User: My target is a flavin reductase from Plantactinospora, possibly just one domain of it, and my binder is an antibody Fv.

Target: MYGPHARFRPHTPARPSFRCRTCGAPWPCQPARLGLLRAYRDNRIGLLVYLASQLQHALQDLPTTDPRELSARIVYWLPRSRPP

Starting design: VH: QVQLVQSGAEVKKPGSSVKVSCKASGYTFTNPIIHWVRQAPGQGLEWMGEIATGQGYTDYNQRFKGRVTITADESTSTAYMELSSLRSEDTAVYYCARLKGYPDSGEDIWGQGTLVTVSS VL: DIVMTQTPLSLSVTPGQPASISCRSSQSLEDDDGDNLLHWYLQKPGQSPQLLIYEASNRASGVPDRFSGSGSGTDFTLKISRVEAEDVGVYYCMQALYLPFTFGQGTKLEIK

Predicted structure:
Amino acid sequence: MYGPHARFRPHTPARPSFRCRTCGAPWPCQPARLGLLRAYRDNRIGLLVYLASQLQHALQDLPTTDPRELSARIVYWLPRSRPP
Amino acid sequence: QVQLVQSGAEVKKPGSSVKVSCKASGYTFTNPIIHWVRQAPGQGLEWMGEIATGQGYTDYNQRFKGRVTITADESTSTAYMELSSLRSEDTAVYYCARLKGYPDSGEDIWGQGTLVTVSS
Amino acid sequence: DIVMTQTPLSLSVTPGQPASISCRSSQSLEDDDGDNLLHWYLQKPGQSPQLLIYEASNRASGVPDRFSGSGSGTDFTLKISRVEAEDVGVYYCMQALYLPFTFGQGTKLEIK
């Protein structure tokens, strides 16, 4: 049961702005990044597929943004290796 | 209690550059997006660009075509806007702001403004 | 760039009377979640802008309930049910759906 101030919206991209619909930061915001790492902790390939699909949407929504910058923002933020 | 405090007024010659600072106080800097908005004398508001300070991402209004650079220093909770190749039409008050438009984006907060006068 | 058109550009109101300001955008400001990313600001003489209404209809903290916003898509309205002397200034609408963010030209409100 959520308290009166505990209503939580997911940290997902709003379209066409591709900003987090909850906090307004360019998606993925920090809470979204952490949530994705947690949700996909045993499924790195699934996470990469999901992020690739989101990159495709971002390329459509943000045609004036450099695709290399979008790739870095959407996909290449991922940690290189599993934590020790 | 949260404030954005900007650097003081500047007088510049055409062709030079100006760098305006915007210091946040009363909270941690790491979450907000800092926007820069200018207002020429007697005129309306014009959005210049933004920085997502925690991530370092910037977006710029293309009408400034590479003349504007927005940076931030998280250790000092300060954002900066540098405008180069100044022209007389760049005479304006420059504001930094945290703009509300999302449920958890925080409060809408504006700096006091910095007058930049460009004259020969 | 999204063009934001305000009408009227100037408004002179007797205290206690209502005022209404229109804002029209060159394309829809509705995102995929149905939210309209249209905001209203007041700039009082000599001050920085201050937020009145966010997402078309939500009053910002501390804003009196005589201010209300409505509309969707491309047509939005700010209403003041009873104008007071402290309401003097320039009102701007701003869209925050597409970069660059853009403002209307402003509506100057004066007391008769």

How does it sit?

Expert: The structures are computed rather than measured, as is every verdict on binding. Numbering runs sequentially along each chain; binder residues carry VH or VL, and unprefixed residues are the target's.

The Fv mainly covers an arginine-rich loop. VL Asp32, VL Asp33 and VL Asp35 form salt bridges with Arg9, Arg21 or both, while VH Glu50 pairs with Arg19. CDR-H3 lies along Arg21 to Gly24, CDR-L3 meets Pro16, and CDR-H2 gathers around Pro26, reaching the helical residues Arg33 and Arg73. This design is the reference until a candidate beats it.

User: VH Tyr57 rests against Pro26 and Arg73 and hydrogen-bonds to Arg33; VL Leu99 grazes Arg19. Is VH Y57F + VL L99F positive, negative or null for affinity?

Expert: Negative, by prediction. The candidate has no reliable pose, so the effects of removing the hydroxyl and enlarging the leucine cannot be separated.

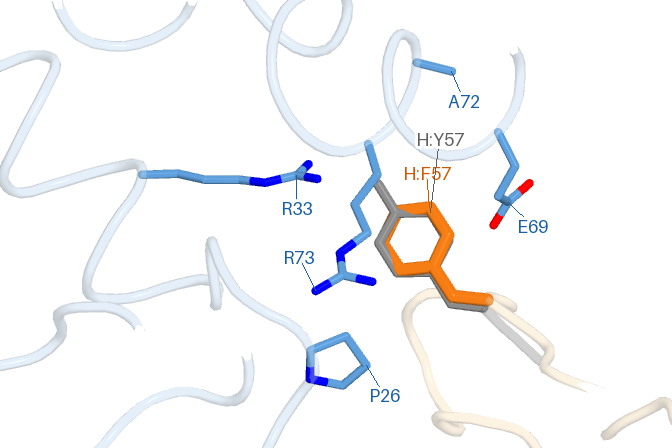
VH Y57F is shown with the old side chain gray, the new one orange, and target residues including Pro26, Arg33 and Arg73 blue. Each close-up shows one of several predicted models, with close polar atoms joined by dashes; the discussion ignores those that don't recur across predictions.

User: VL Asp32 touches Ala14, hydrogen-bonds to the Arg15 backbone and pairs with Arg21; VL Leu97 leans on Pro16. After VL D32I + VL L97I, does the binder attach better?

Expert: No, it is predicted to attach far less well. Its placement is uncertain. Isoleucine cannot form the aspartate's salt bridge, a plausible cost, though either mutation could contribute.

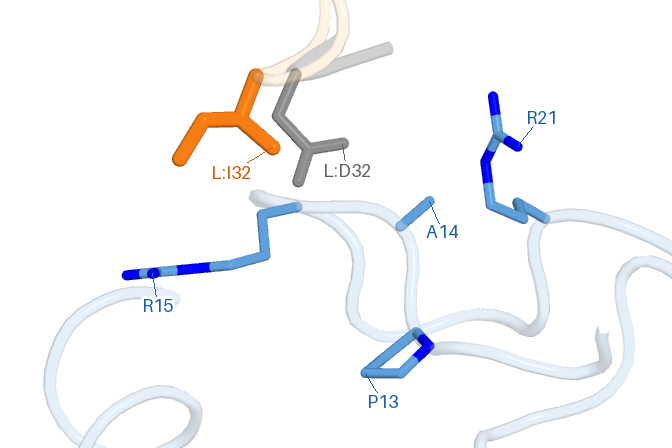
VL D32I is shown beside target Ala14, Arg15 and Arg21.

User: VH Ile33 contacts Ala25, and VH Tyr102 lies against Arg21, Cys23 and Gly24. Is the binder worse than the reference after VH I33H + VH Y102V?

Expert: Yes, its computed binding is far worse, with no dependable pose. Valine may be too short to follow the loop, but the histidine could also be responsible.

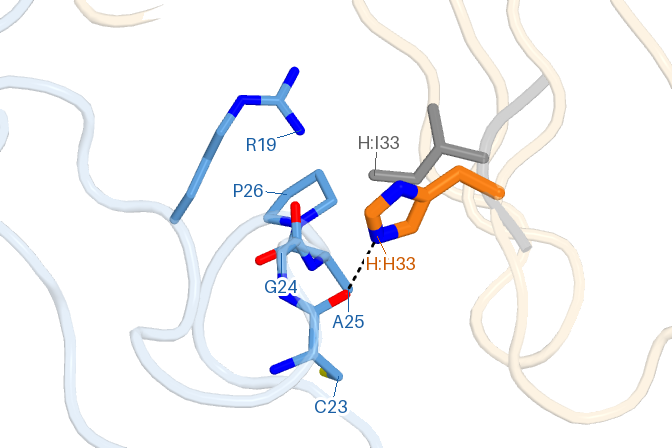
VH I33H appears with target Gly24, Ala25 and Pro26.

User: VL Asp33 forms salt bridges with Arg9 and Arg21. Is VL D33W an upgrade?

Expert: No, a predicted downgrade. The new contacts are unresolved, but a bulky neutral ring probably suits these arginines less than a carboxylate does.

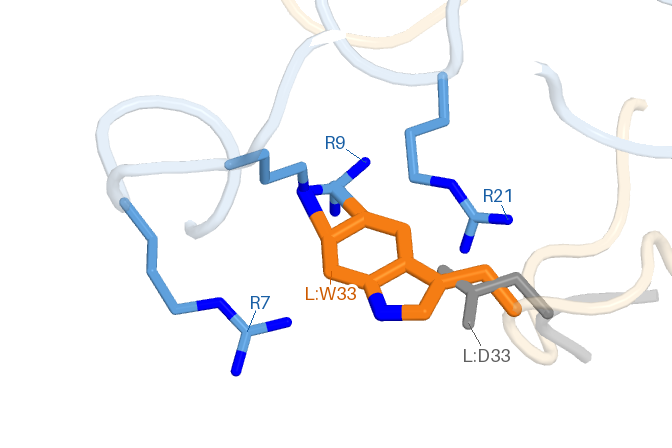
VL D33W is drawn near target Arg7, Arg9 and Arg21.

User: VH Gln55 hydrogen-bonds to the Pro26 backbone, and VL Asp31 brushes Ala14 and Arg15. After VH Q55L + VL D31Y, does binding go down?

Expert: Yes, predicted binding drops sharply, and no trustworthy pose emerges. Losing a hydrogen-bonding amide, losing negative charge near a basic loop, or both might explain it.

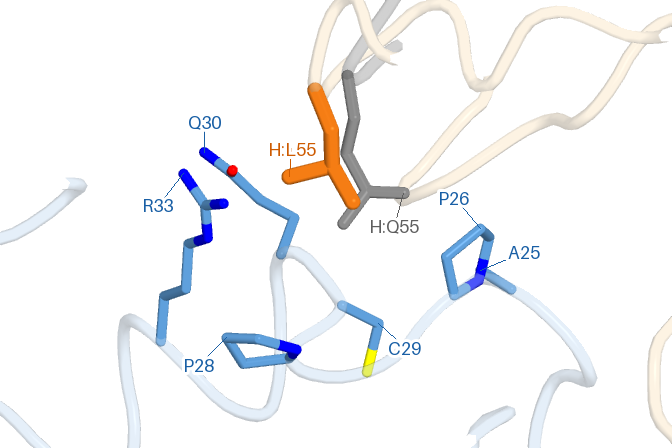
VH Q55L is shown with target Pro26, Gln30 and Arg33.

User: VH Ile33 sits against Ala25. Is the VH I33W candidate a stronger binder?

Expert: No, it is expected to bind about as well. The tryptophan meets Arg19 and Pro26 and hydrogen-bonds to the Gly24 backbone. Gains elsewhere include a salt bridge from VH Asp59 to Arg19. A large ring seems to fit, but the contacts don't explain the lack of benefit. The reference stays.

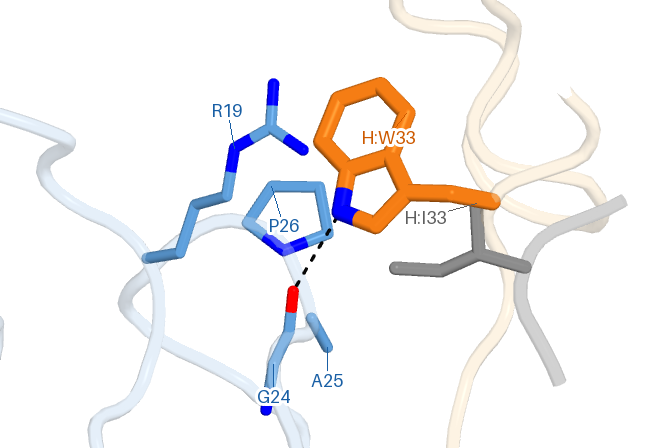
VH I33W appears beside target Arg19, Gly24, Ala25 and Pro26.

User: VL Asp32 and VL Asp33 both pair with Arg21, the latter also with Arg9. How does VL D32I + VL D33Q rate for affinity: positive, negative or null?

Expert: Strongly negative, as modelled. The pose is unsettled, but neutralizing both acids probably costs their attraction to the arginines. Glutamine is polar, yet supplies no charge.

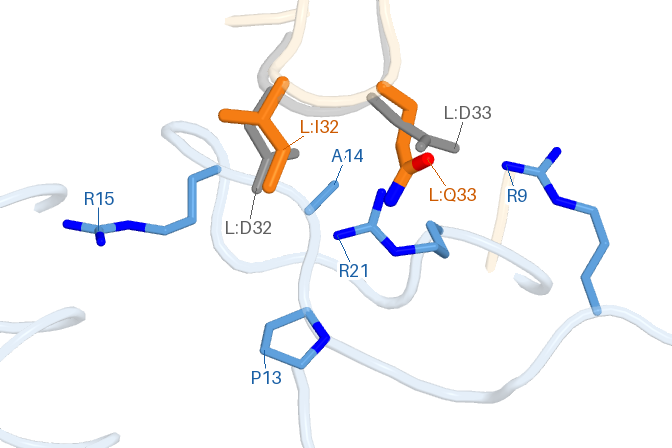
VL D32I + VL D33Q is laid onto the reference pose near target Arg9, Arg15 and Arg21.

User: VH Glu50 pairs with Arg19, and VH Tyr57 contacts Pro26, Arg33 and Arg73. Does VH E50D + VH Y57F make the binder attach better?

Expert: No, predicted attachment is far weaker, without a reliable placement. Aspartate keeps the charge but may be too short to reach Arg19 well. Neither mutation is tested alone, so that remains an inference.

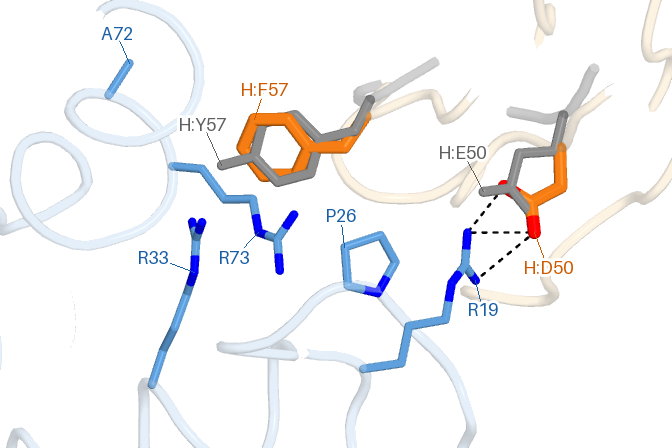
VH E50D + VH Y57F is drawn with target Arg19, Pro26, Arg33 and Arg73.

User: VH Pro103 skims Arg9 and Thr22, while VL Tyr98 rests on Pro16. Is the binder worse after VH P103A + VL Y98F?

Expert: No, computed binding is about the same. The alanine lightly touches Arg21 to Cys23, and the phenylalanine keeps Pro16 and adds Leu62. VH Tyr102 gains contact with Ala14 and a hydrogen bond to Ser17. The proline ring and the removed hydroxyl appear dispensable, but neither mutation is carried forward.

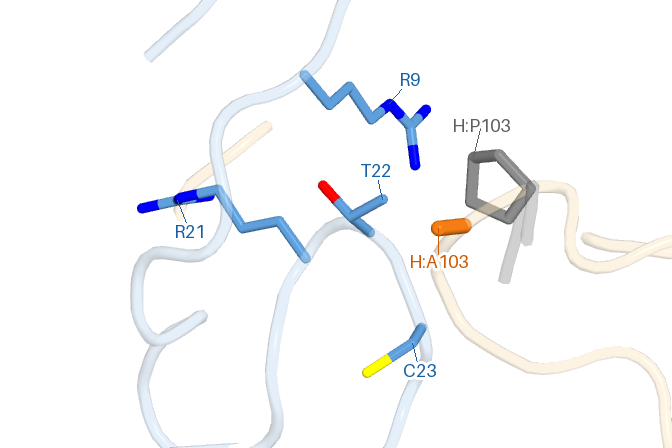
VH P103A is shown near target Arg9, Arg21, Thr22 and Cys23.

User: VH Tyr102 covers Arg21, Cys23 and Gly24, and VL Leu97 meets Pro16. Is VH Y102N + VL L97I an upgrade?

Expert: No, a modelled downgrade with an uncertain pose. Asparagine may cover less of the loop, or isoleucine's branching may fit Pro16 poorly.

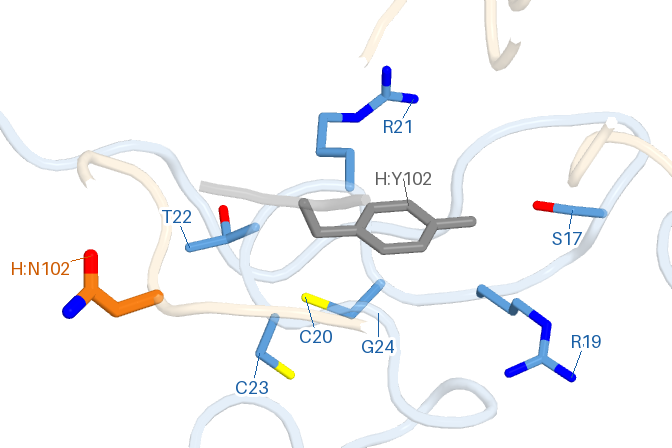
VH Y102N is overlaid on the reference pose beside target Arg21, Cys23 and Gly24.

User: VH Ala52 sits against Pro26. Does binding go down after VH A52M?

Expert: Yes, it is predicted to go down. There is no dependable structure to inspect, but methionine may be too long for the space beside the proline.

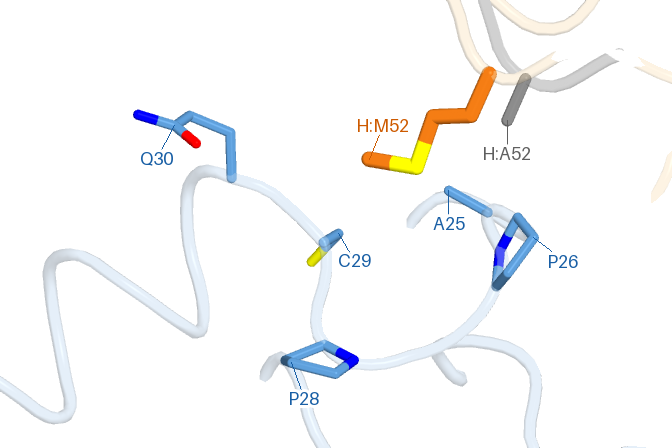
VH A52M appears with target Ala25, Pro26 and Pro28.

User: VH Tyr57 lies on Pro26 and Arg73 and hydrogen-bonds to Arg33; VH Gly101 makes no lasting target contact. Is VH Y57L + VH G101L a stronger binder?

Expert: Yes, stronger by prediction, and it becomes the reference. VH Leu57 keeps Pro26 and Arg73 but loses the hydrogen bond, while VH Leu101 only grazes Arg19. VH Ser105 gains a hydrogen bond to the Cys23 backbone. Replacing a flexible glycine might steady CDR-H3, though neither mutation can take sole credit.

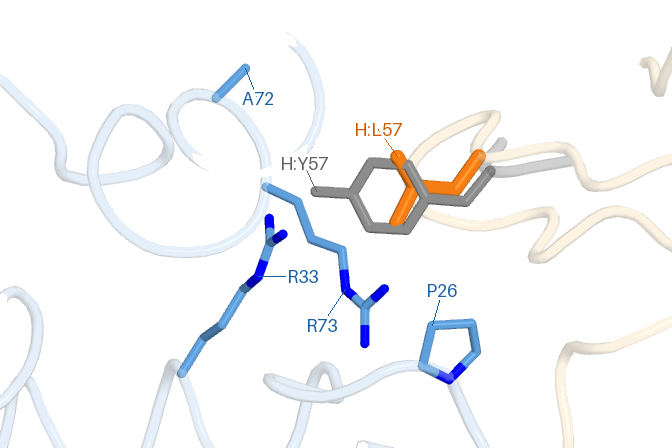
VH Y57L is drawn beside target Pro26, Arg33 and Arg73.

User: In this reference, VH Tyr102 hydrogen-bonds to Ser17 and contacts Arg19, Arg21 and Gly24. Is VH Y102R positive, negative or null for affinity?

Expert: Positive, as computed, so it joins the reference. The arginine lies along Arg21, Thr22 and Cys23, close to the like charge of Arg9. Its long, flexible side chain may fit this stretch well enough to outweigh the repulsion.

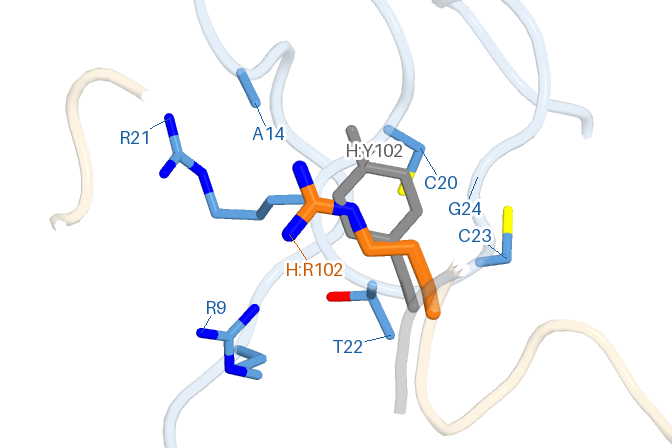
VH Y102R is shown with target Arg9, Arg21, Thr22 and Cys23.

User: VH Ala52 now only brushes Pro26, and VH Leu57 rests on Pro26 and Arg73. After VH A52V + VH L57Y, does the binder attach better?

Expert: Yes, it is predicted to attach better, and both mutations are kept. The valine settles against Pro26, while the restored tyrosine contacts Pro26, Glu69 and Arg73, hydrogen-bonding to the last. VH Ile33 reaches Pro26, and new hydrogen bonds link VH Gln55 to Arg33 and VH Asp59 to Thr65. Together the mutations probably make a snugger fit around the proline, with valine compact enough for a space that methionine may overfill.

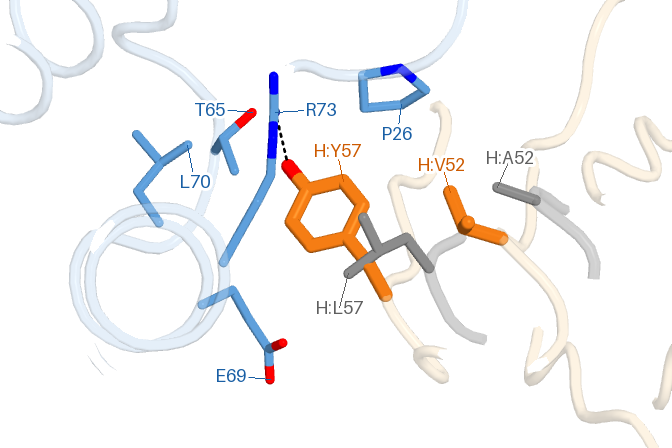
VH A52V + VH L57Y appears beside target Pro26, Thr65, Glu69 and Arg73.

User: VH Arg102 now runs along Arg21 to Gly24. Is the binder worse than the reference after VH R102Y?

Expert: Yes, predicted binding is far worse, so the arginine stays. Tyrosine hydrogen-bonds to Ser17 and contacts Arg19, Arg21 and Gly24, but gives up Thr22 and Cys23. VH Asp59 also stops resting against Thr65. Swaps in both directions favor arginine, possibly because it follows Thr22 and Cys23 more closely.

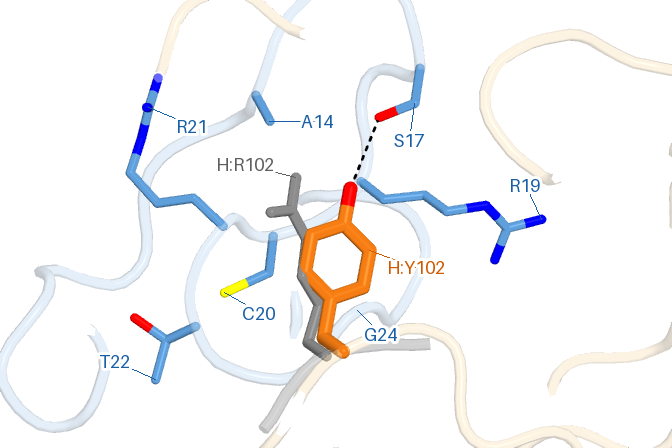
VH R102Y is drawn with target Ser17, Arg19, Arg21 and Gly24.

User: Which design ranks best overall?

Expert: The one carrying VH A52V + VH G101L + VH Y102R, with VL unchanged. It is predicted to bind far better than the start, and its interface is modelled with confidence.

Final design: VH: QVQLVQSGAEVKKPGSSVKVSCKASGYTFTNPIIHWVRQAPGQGLEWMGEIVTGQGYTDYNQRFKGRVTITADESTSTAYMELSSLRSEDTAVYYCARLKLRPDSGEDIWGQGTLVTVSS VL: DIVMTQTPLSLSVTPGQPASISCRSSQSLEDDDGDNLLHWYLQKPGQSPQLLIYEASNRASGVPDRFSGSGSGTDFTLKISRVEAEDVGVYYCMQALYLPFTFGQGTKLEIK

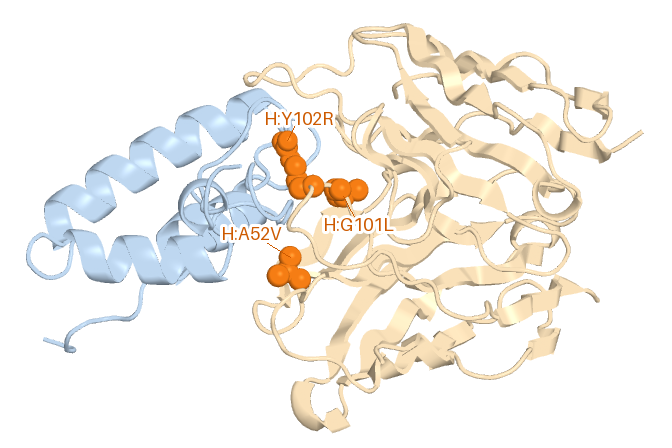
The whole final complex is shown with the target pale blue, the binder pale orange, and side chains that differ from the start as orange spheres.

User: What does this target want from a binder?

Expert: The predictions favor acids facing the loop's arginines: VL Asp32 and VL Asp33 at Arg21, and VH Glu50 at Arg19. Charge is not the whole story, since they prefer arginine to tyrosine at VH 102, along Arg21 to Gly24. Beside it, VH Asp104 and VH Ser105 hydrogen-bond to the target's backbone, and VH Leu101 may steady CDR-H3.

Around Pro26 they favor compact VH Val52 together with VH Tyr57, supported by polar VH Gln55 at Arg33. Pro16 takes hydrophobic contact from VL Leu97 and an aromatic ring at VL 98.

They disfavor methionine at VH 52 and tryptophan at VL 33, and show no gain from tryptophan at VH 33. Neutralizing the other tested CDR-L1 acids, shortening VH Glu50 or putting a small residue at VH 102 also looks risky, though that evidence comes only from paired mutations.